Scientist: The target is bacterial ClpS, the ATP-dependent Clp protease adapter protein: MANDPREREDHEGDLATQKKRKVEKVRRYKVLLHNDNYTTMEFVVLVLVKFFHRTDTEATHIMLSVHHKGSGVAGVYTKDVAETKVTQVQSFARQHGMPLRLSAEPE
The starting nanobody, numbered sequentially along its chain, is: EVQLVESGGGLVQPGRSLTLSCAASGFRISRKLNGWYRQAPGKQRELVAAIFGRIPEEADSVKGRFTISRDNAKNSIYLQMNSLRPEDTALYYCAALLSINPSSGYWGQGTQVTVSS

Here is the predicted structure of the unmutated complex.
């Protein structure tokens, strides 16, 4: 005599699927590096490896985009993370005498 | 004295090949962006190919036809130009750049490449 005190409303599609509430989409932000007259190419590669976890090859291609096109995308993050990256990396650049500018823009 | 000297230009027929050379003196080309740029009459100077570290990049218009390389021991930069077309006719400049802005580097005087029948 199996009385199920709870119908398995979620188990056919399951707990995760039963709660198929629409998750609000988190807006993503691009972190951009911008061209300038004084920041060295080696420093841009260093920054991309150190703070954005790019491989040397990826970092070099992004740096060349900054050089040829005026800007390059360092990474894509949630708004708070992107803004933190901008502040953190600009501070690091200033400590090393580099005027490198970054920005965070909606994707 | 800091100098970049290009050589290897000339008149060639369409479909043929040329190798451009750029010899640097007074500084080391390593740790800089080394590049080839070109300017046709009445046009702005444009990137042809660049190499930083071991990573090359070519402009879309020459991709698959032109190859940049360098020899650090000879302090020299090369451009292999295959399958030349009349629209490749231009004055070709070598450059060695330290900062991300191209106006901040060393430039050669250029070598003329003319592609015509």
């Amino acid at each position: 005599m199996a009385n199920d005190p709870r119908e398995r409303e979620d188990h056919e599609g399951d707990l995760a699927t039963q709660k198929k509430r629409k998750v609000e989409k988190v807006r993503r932000y691009k972190v951009l590096l911008h061209n300038d007259n004084y920041t060295t190419m080696e420093f841009v590669v260093l920054v991309l490896v150190k703070f954005f976890h790019r491989t040397d090859t990826e970092a070099t291609h992004i740096m060349l985009s900054v050089h040829h096109k005026g800007s390059g995308v360092a990474g894509v993050y949630t708004k708070d993370v992107a803004e933190t990256k901008v502040t953190q990396v600009q501070s690091f650049a200033r400590q090393h005498g580099m005027p490198l500018r970054l920005s965070a823009e909606p994707e | 004295e800091v100098q970049l000297v290009e050589s290897g230009g000339g008149l060639v027929q369409p479909g043929r090949s040329l190798t451009l050379s750029c010899a640097a003196s007074g500084f080391r080309i390593s740790r800089k962006l080394n590049g080839w740029y070109r300017q046709a009459p009445g046009k702005q100077r444009e990137l042809v190919a660049a190499i930083f570290g071991r990573i090359p990049e070519e402009a879309d218009s020459v991709k698959g036809r032109f190859t940049i390389s360098r020899d650090n021991a000879k302090n020299s930069i090369y451009l292999q130009m295959n399958s030349l077309r009349p629209e490749d006719t231009a004055l070709y400049y070598c450059a060695a750049l330290l900062s991300i802005n191209p106006s901040s580097g060393y430039w050669g005087q250029g070598t003329q490449v003319t592609v015509s029948s």

Colleague: Every structure here, and every gain, loss or lack of change in binding, is computed rather than measured.

Scientist: What does Phe52Leu do in the binder's CDR2?

Colleague: Computed binding goes down. Phe52 lies against the target's helical residues Met41, Glu42, Thr60 and Met63. The smaller leucine may cover that patch less well in this design, but the variant has no reliable pose to confirm it.

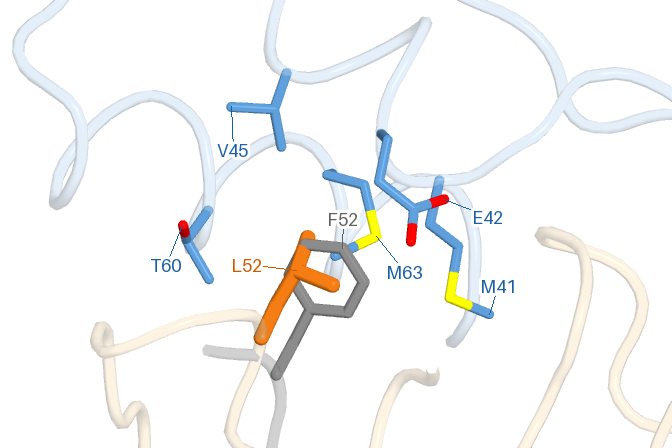
Phe52Leu beside target Met41, Glu42, Thr60 and Met63, with the old side chain gray, the new one orange and target residues blue. In every panel, a dashed line is a polar contact in that particular model; a bond that most other predictions lack is treated as absent in the text.

Scientist: Back on the starting design, what about Glu57Leu?

Colleague: Predicted binding is about the same. Glutamate and leucine both rest against target Leu64, so the charge seems to add little here. The mutation is not kept.

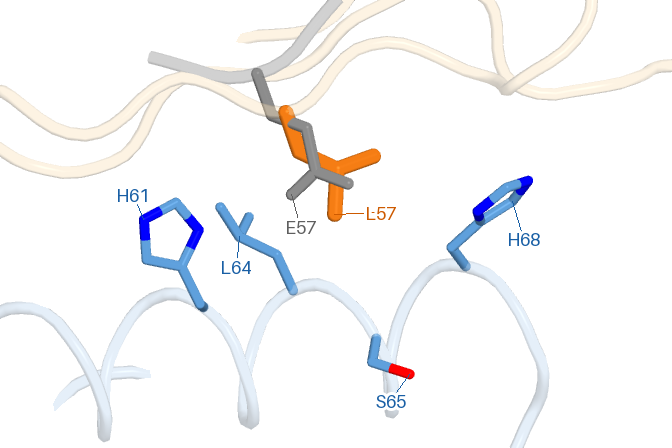
Glu57Leu with target His61, Leu64, Ser65 and His68.

Scientist: And Arg31Phe + Leu33Gln in CDR1?

Colleague: The calculation disfavors the pair. Arg31 forms a salt bridge with target Glu42, and Leu33 touches target Met41, Leu64 and His67. The variant cannot be placed with confidence; the lost charge, the added polarity at 33, or both could be responsible.

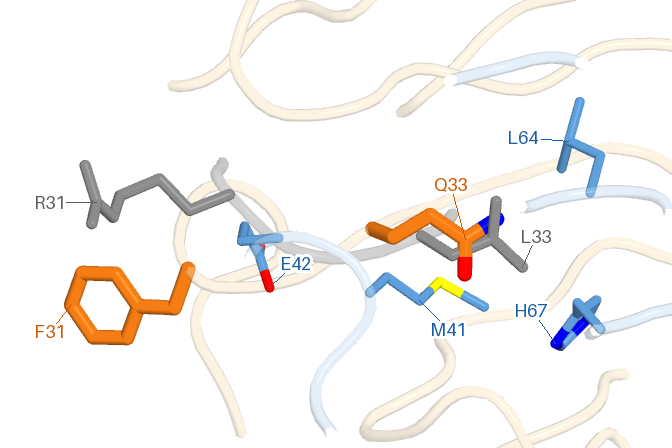
Arg31Phe + Leu33Gln near target Met41, Glu42, Leu64 and His67.

Scientist: How does Ile55Val fare in CDR2?

Colleague: Computed binding holds steady. Valine keeps isoleucine's contacts with target Thr57 and Thr60 and also meets His61, so a shorter branched side chain appears sufficient. Ile55 stays.

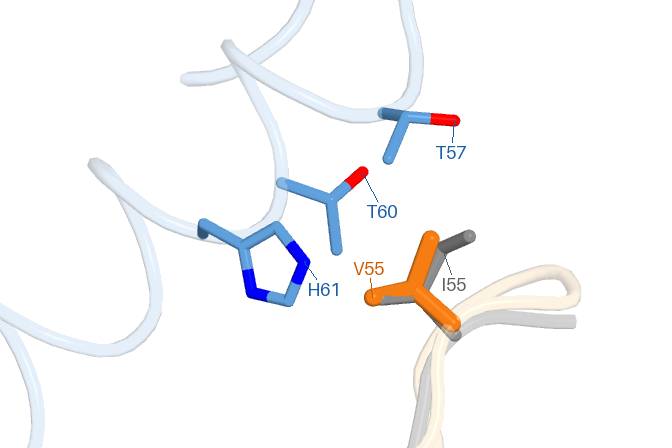
Ile55Val against target Thr57, Thr60 and His61.

Scientist: What happens with Arg31Gly + Asn101Ser?

Colleague: Predicted binding hardly moves, and neither is kept. Glycine gives up the salt bridge and only grazes target Glu42. In CDR3, serine preserves asparagine's backbone hydrogen bond to target Asp36 and its bond to Asn37. The salt bridge looks dispensable, at least in this pairing.

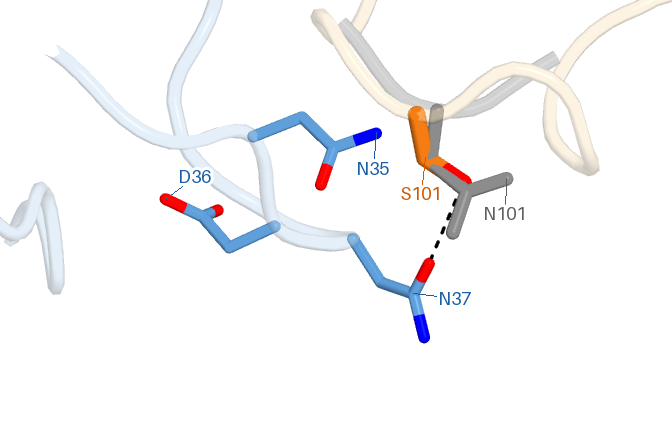
Asn101Ser beside target Asn35, Asp36 and Asn37.

Scientist: And Ile55Met?

Colleague: That variant is less likely to bind, by the model. Isoleucine sits on target Thr57 and Thr60, while methionine yields no dependable pose. Since valine is tolerated, this helix surface may prefer a compact, branched side chain to a long, flexible one.

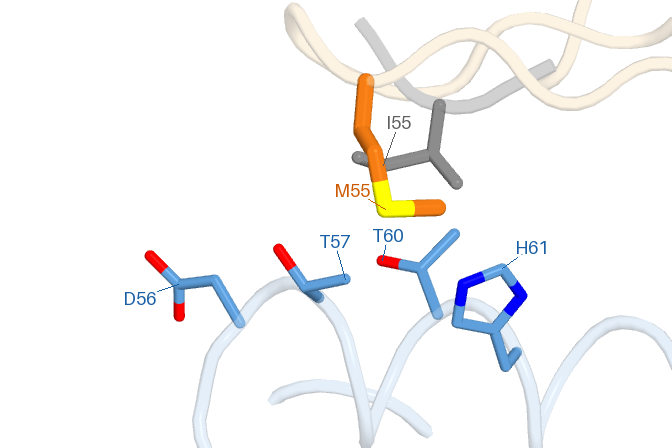
Ile55Met with target Asp56, Thr57, Thr60 and His61.

Scientist: What about Leu33Asn + Phe52Met?

Colleague: Together they are predicted to diminish binding. Both original residues touch target Met41, and between them they also cover Met63 and Leu64. Poorer hydrophobic cover is a plausible cause, but the new pose is uncertain and neither mutation is isolated.

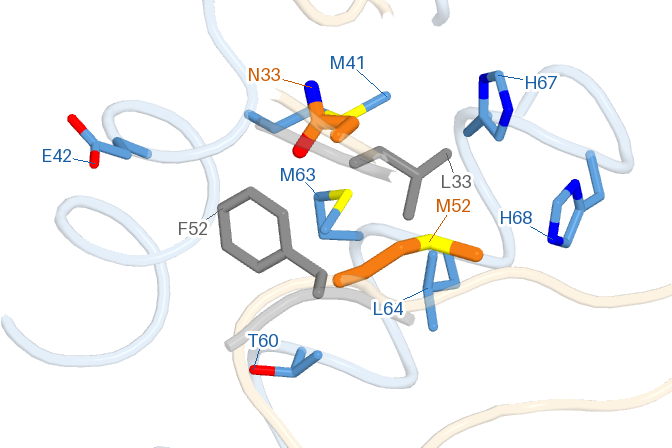
Leu33Asn + Phe52Met laid onto the earlier design's pose, near target Met41, Met63 and Leu64.

Scientist: What does Ile100Thr do in CDR3?

Colleague: Computed binding goes up, making this the best design so far. Isoleucine contacts target Asn35, Asp36, Thr39, Met41 and Val44, with backbone hydrogen bonds to Thr39 and His67. Threonine touches Asn35 and His67 and hydrogen-bonds to Asn35, which may suit this polar loop. Elsewhere, binder Glu57 gains a hydrogen bond to target His68 while binder Tyr37 loses one to His67, so the cause may not be purely local.

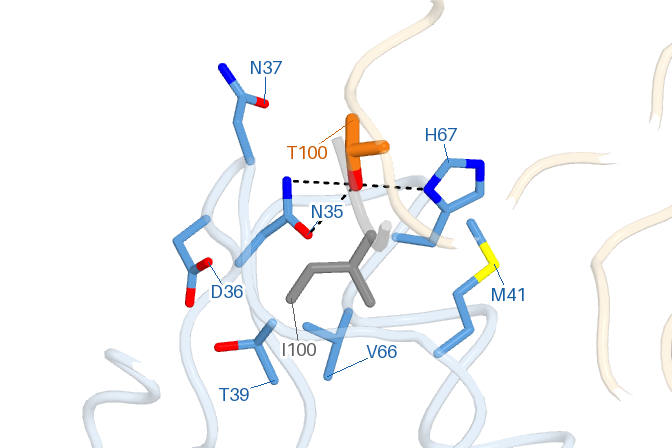
Ile100Thr among target Asn35, Asp36, Thr39, Met41 and His67.

Scientist: With Thr100 in place, how does Glu57Leu fare?

Colleague: It is now predicted to bind worse. Glu57 here both touches target Leu64 and hydrogen-bonds to His68. A leucine side chain cannot make that bond, which may explain the difference from the earlier round, though its own placement is unresolved.

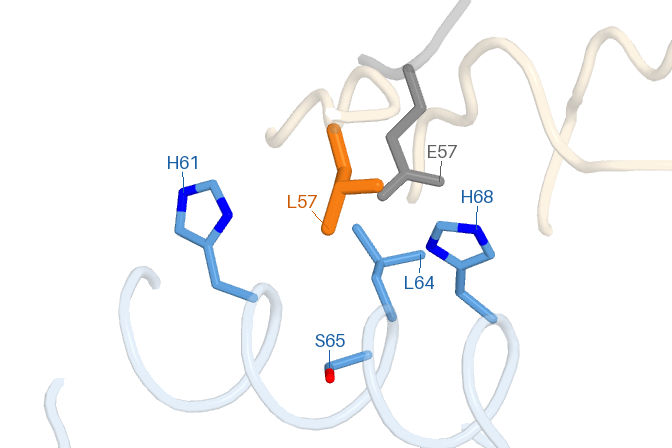
Glu57Leu in the Thr100 design, near target His61, Leu64 and His68.

Scientist: And Phe52Ile?

Colleague: Computed binding drops sharply. The ring spans target Met41, Val45, Thr60 and Met63, and no trustworthy pose emerges with isoleucine. A side chain that branches close to the backbone may fit this patch poorly.

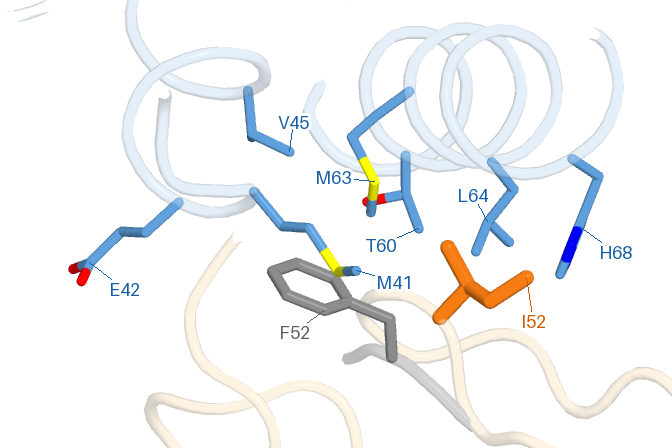
Phe52Ile laid onto the earlier design's pose, with target Met41, Val45, Thr60 and Met63.

Scientist: What about Ser99Lys in CDR3?

Colleague: The calculation is indifferent, so serine stays. Serine hydrogen-bonds to the backbone of target Asn37; lysine bonds to that of Tyr38 and lies along Asn37, Tyr38 and Thr40. Losses elsewhere, including binder Glu57's bond to target His68, may offset the added contact.

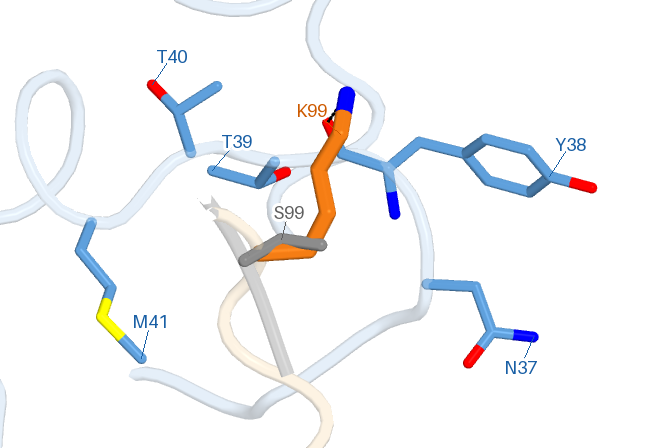
Ser99Lys beside target Asn37, Tyr38 and Thr40.

Scientist: How does Glu57Arg do?

Colleague: It is disfavored by the calculation. Reversing the charge and lengthening the side chain probably disturbs glutamate's contacts with target Leu64 and His68, but there is no firm pose to show how.

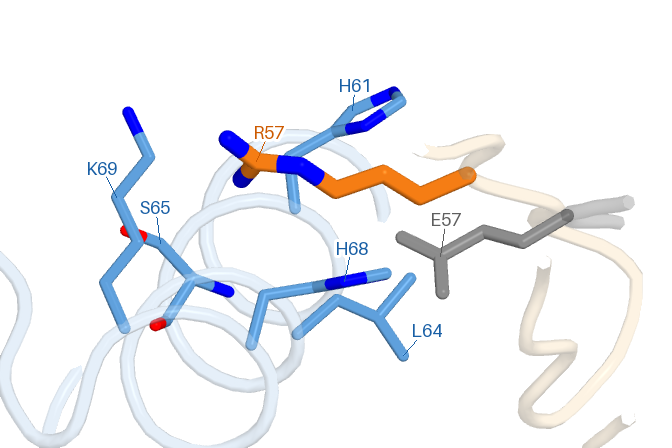
Glu57Arg near target Leu64, His68 and Lys69.

Scientist: What comes of Thr100Ile + Asn101Gly?

Colleague: The pair is predicted to boost binding greatly and gives the best design so far. Ile100 recovers its earlier contacts, including the backbone bonds to target Thr39 and His67, and also reaches Met63 and Val66. Where Asn101 only leaned on target Asn37, Gly101 makes a backbone hydrogen bond with Asp36. This design differs from the start only by Gly101, so glycine's flexibility may help the loop seat Ile100 more deeply.

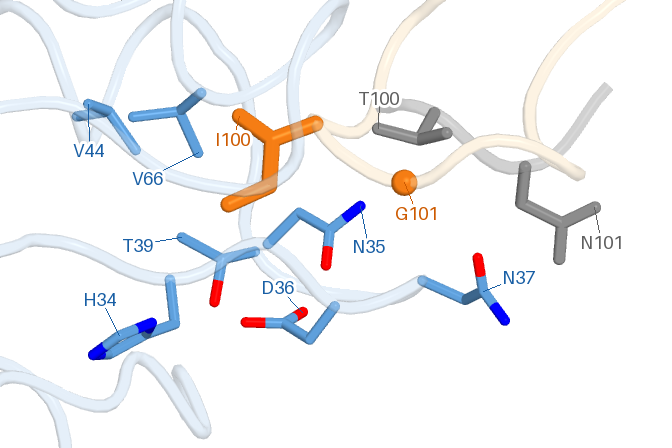
Thr100Ile + Asn101Gly with target Asn35, Asp36, Thr39, Val44 and Val66.

Scientist: From there, what about Phe52Leu + Pro56Thr?

Colleague: The variant is far less likely to bind, by the model. Leu52 keeps target Thr60 but loses Met41, Glu42 and Met63. Binder Pro56 has no consistent contact, and threonine merely brushes target His61. Binder Leu98 also loses its packing against target Thr40. Either mutation could contribute.

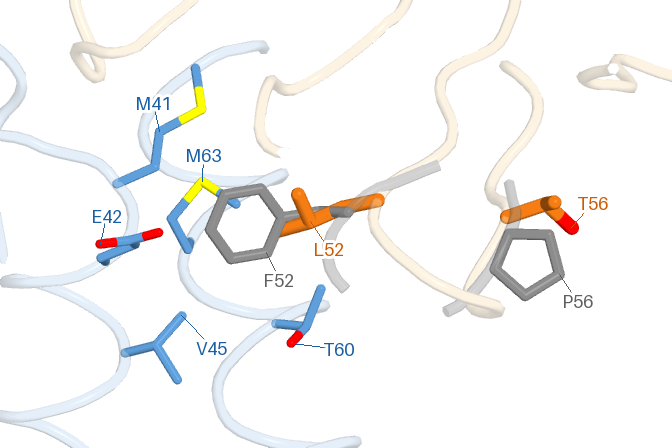
Phe52Leu + Pro56Thr with target Met41, Glu42, Thr60 and Met63.

Scientist: And Ser99Leu?

Colleague: It is predicted to bind better and is carried forward. Leucine gives up serine's hydrogen bond to the target Asn37 backbone, keeps Tyr38 and adds Thr40. Lysine reached those residues without benefit in an earlier design, so nonpolar character may matter. The hydrogen bond to target His68 also passes from binder Glu57 to framework Tyr37.

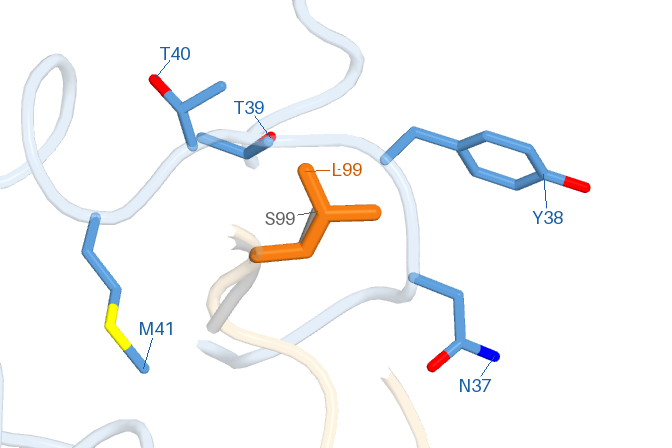
Ser99Leu against target Asn37, Tyr38 and Thr40.

Scientist: What does Arg31Gly + Phe52Gly + Leu99Gly do?

Colleague: Computed binding falls steeply. The glycines remove the side chains that pair with target Glu42, cover the patch around Met41, and rest on Tyr38 and Thr40. No convincing pose remains, and the three losses cannot be weighed separately.

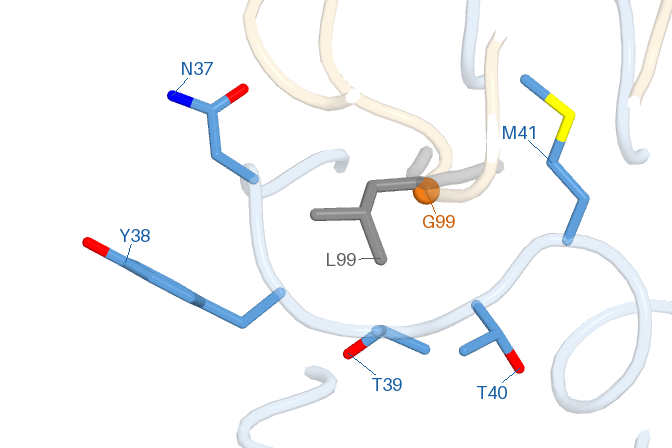
Leu99Gly beside target Tyr38, Thr39 and Thr40.

Scientist: How about Phe52Leu + Glu57Leu + Leu97Ile?

Colleague: The calculation favors this combination, which becomes the best design so far. Leu52 keeps only target Met41 and Glu42, while binder residue 57 moves from target Leu64 to Thr60 and His61. In CDR3, Ile97 touches target Met41 and His67 just as leucine does. Leu57 may compensate by covering Thr60, which the ring vacates. Still, neither Phe52Leu nor Glu57Leu helps alone in earlier designs, and Leu97Ile is never isolated, so the credit belongs to the set.

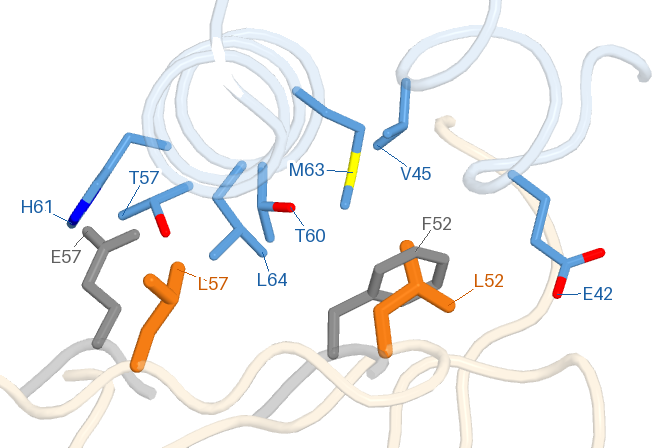
Phe52Leu + Glu57Leu with target Glu42, Thr60, His61 and Leu64.

Scientist: What happens with Leu99Tyr?

Colleague: Predicted binding is essentially unchanged, so leucine stays. Tyrosine retains target Tyr38 and Thr40 and adds Asn37, but the extra reach brings no evident benefit.

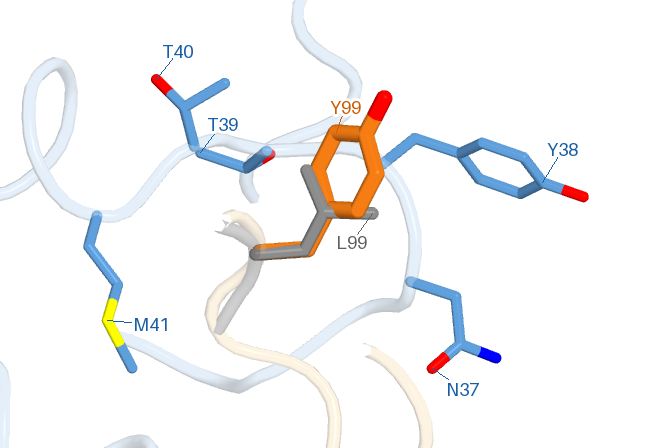
Leu99Tyr near target Asn37, Tyr38 and Thr40.

Scientist: And Ile97Ser?

Colleague: It is predicted to diminish binding. Serine still touches target Met41 but loses His67, suggesting that this position needs enough nonpolar bulk to span both.

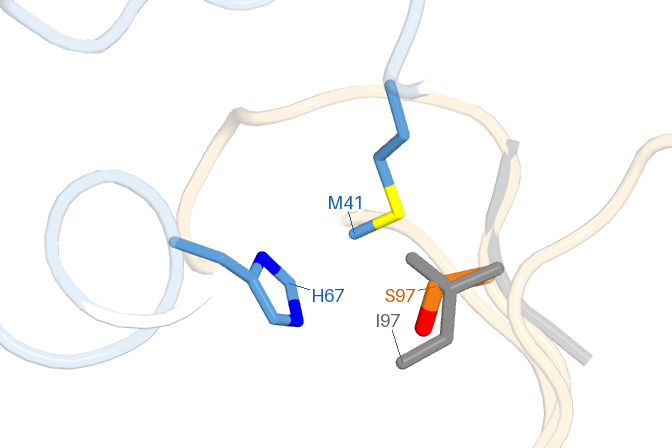
Ile97Ser with target Met41 and His67.

Scientist: Which design is best overall?

Colleague: The one carrying Phe52Leu + Glu57Leu + Leu97Ile + Ser99Leu + Asn101Gly. It has a confidently modelled interface and is predicted to bind far better than the start. Its sequence is: EVQLVESGGGLVQPGRSLTLSCAASGFRISRKLNGWYRQAPGKQRELVAAILGRIPLEADSVKGRFTISRDNAKNSIYLQMNSLRPEDTALYYCAAILLIGPSSGYWGQGTQVTVSS

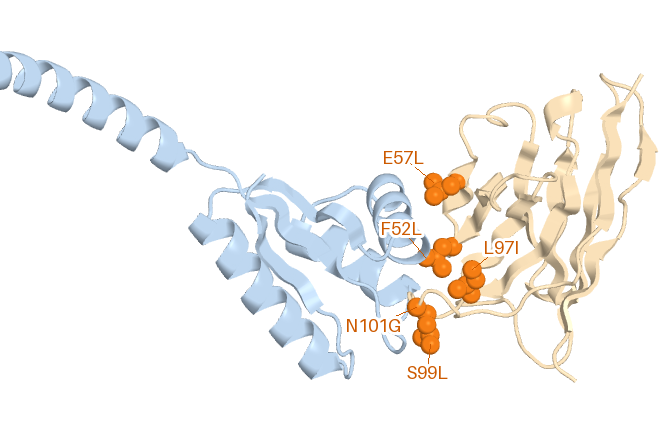
The whole final complex, with the target pale blue, the binder pale orange and side chains that differ from the start as orange spheres.

Scientist: So what does this target want from a binder?

Colleague: The predictions favor a CDR3 that pairs its backbone with the target's: Leu98 with Met41, Ile100 with Thr39, and Gly101 with Asp36. Threonine at 100 is preferred beside Asn101, but isoleucine followed by glycine does much better. Position 99 suits leucine or tyrosine over target Tyr38 and Thr40, and position 97 suits an aliphatic side chain between target Met41 and His67.

On the target's helices, the predictions favor mostly nonpolar cover: binder Leu33 on Met41 and Leu64, and isoleucine or valine at 55 on Thr57. Binder positions 52 and 57 depend on context, with phenylalanine and glutamate bettered only by two leucines alongside Ile97. Binder Tyr37 and Leu47 meet target His68, and Arg31 pairs with target Glu42, though that salt bridge seems optional. The calculations argue against replacing Phe52 alone with leucine or isoleucine, against methionine at 55, arginine at 57 or serine at 97, and against combinations that make 33 polar or strip several contacting side chains to glycine.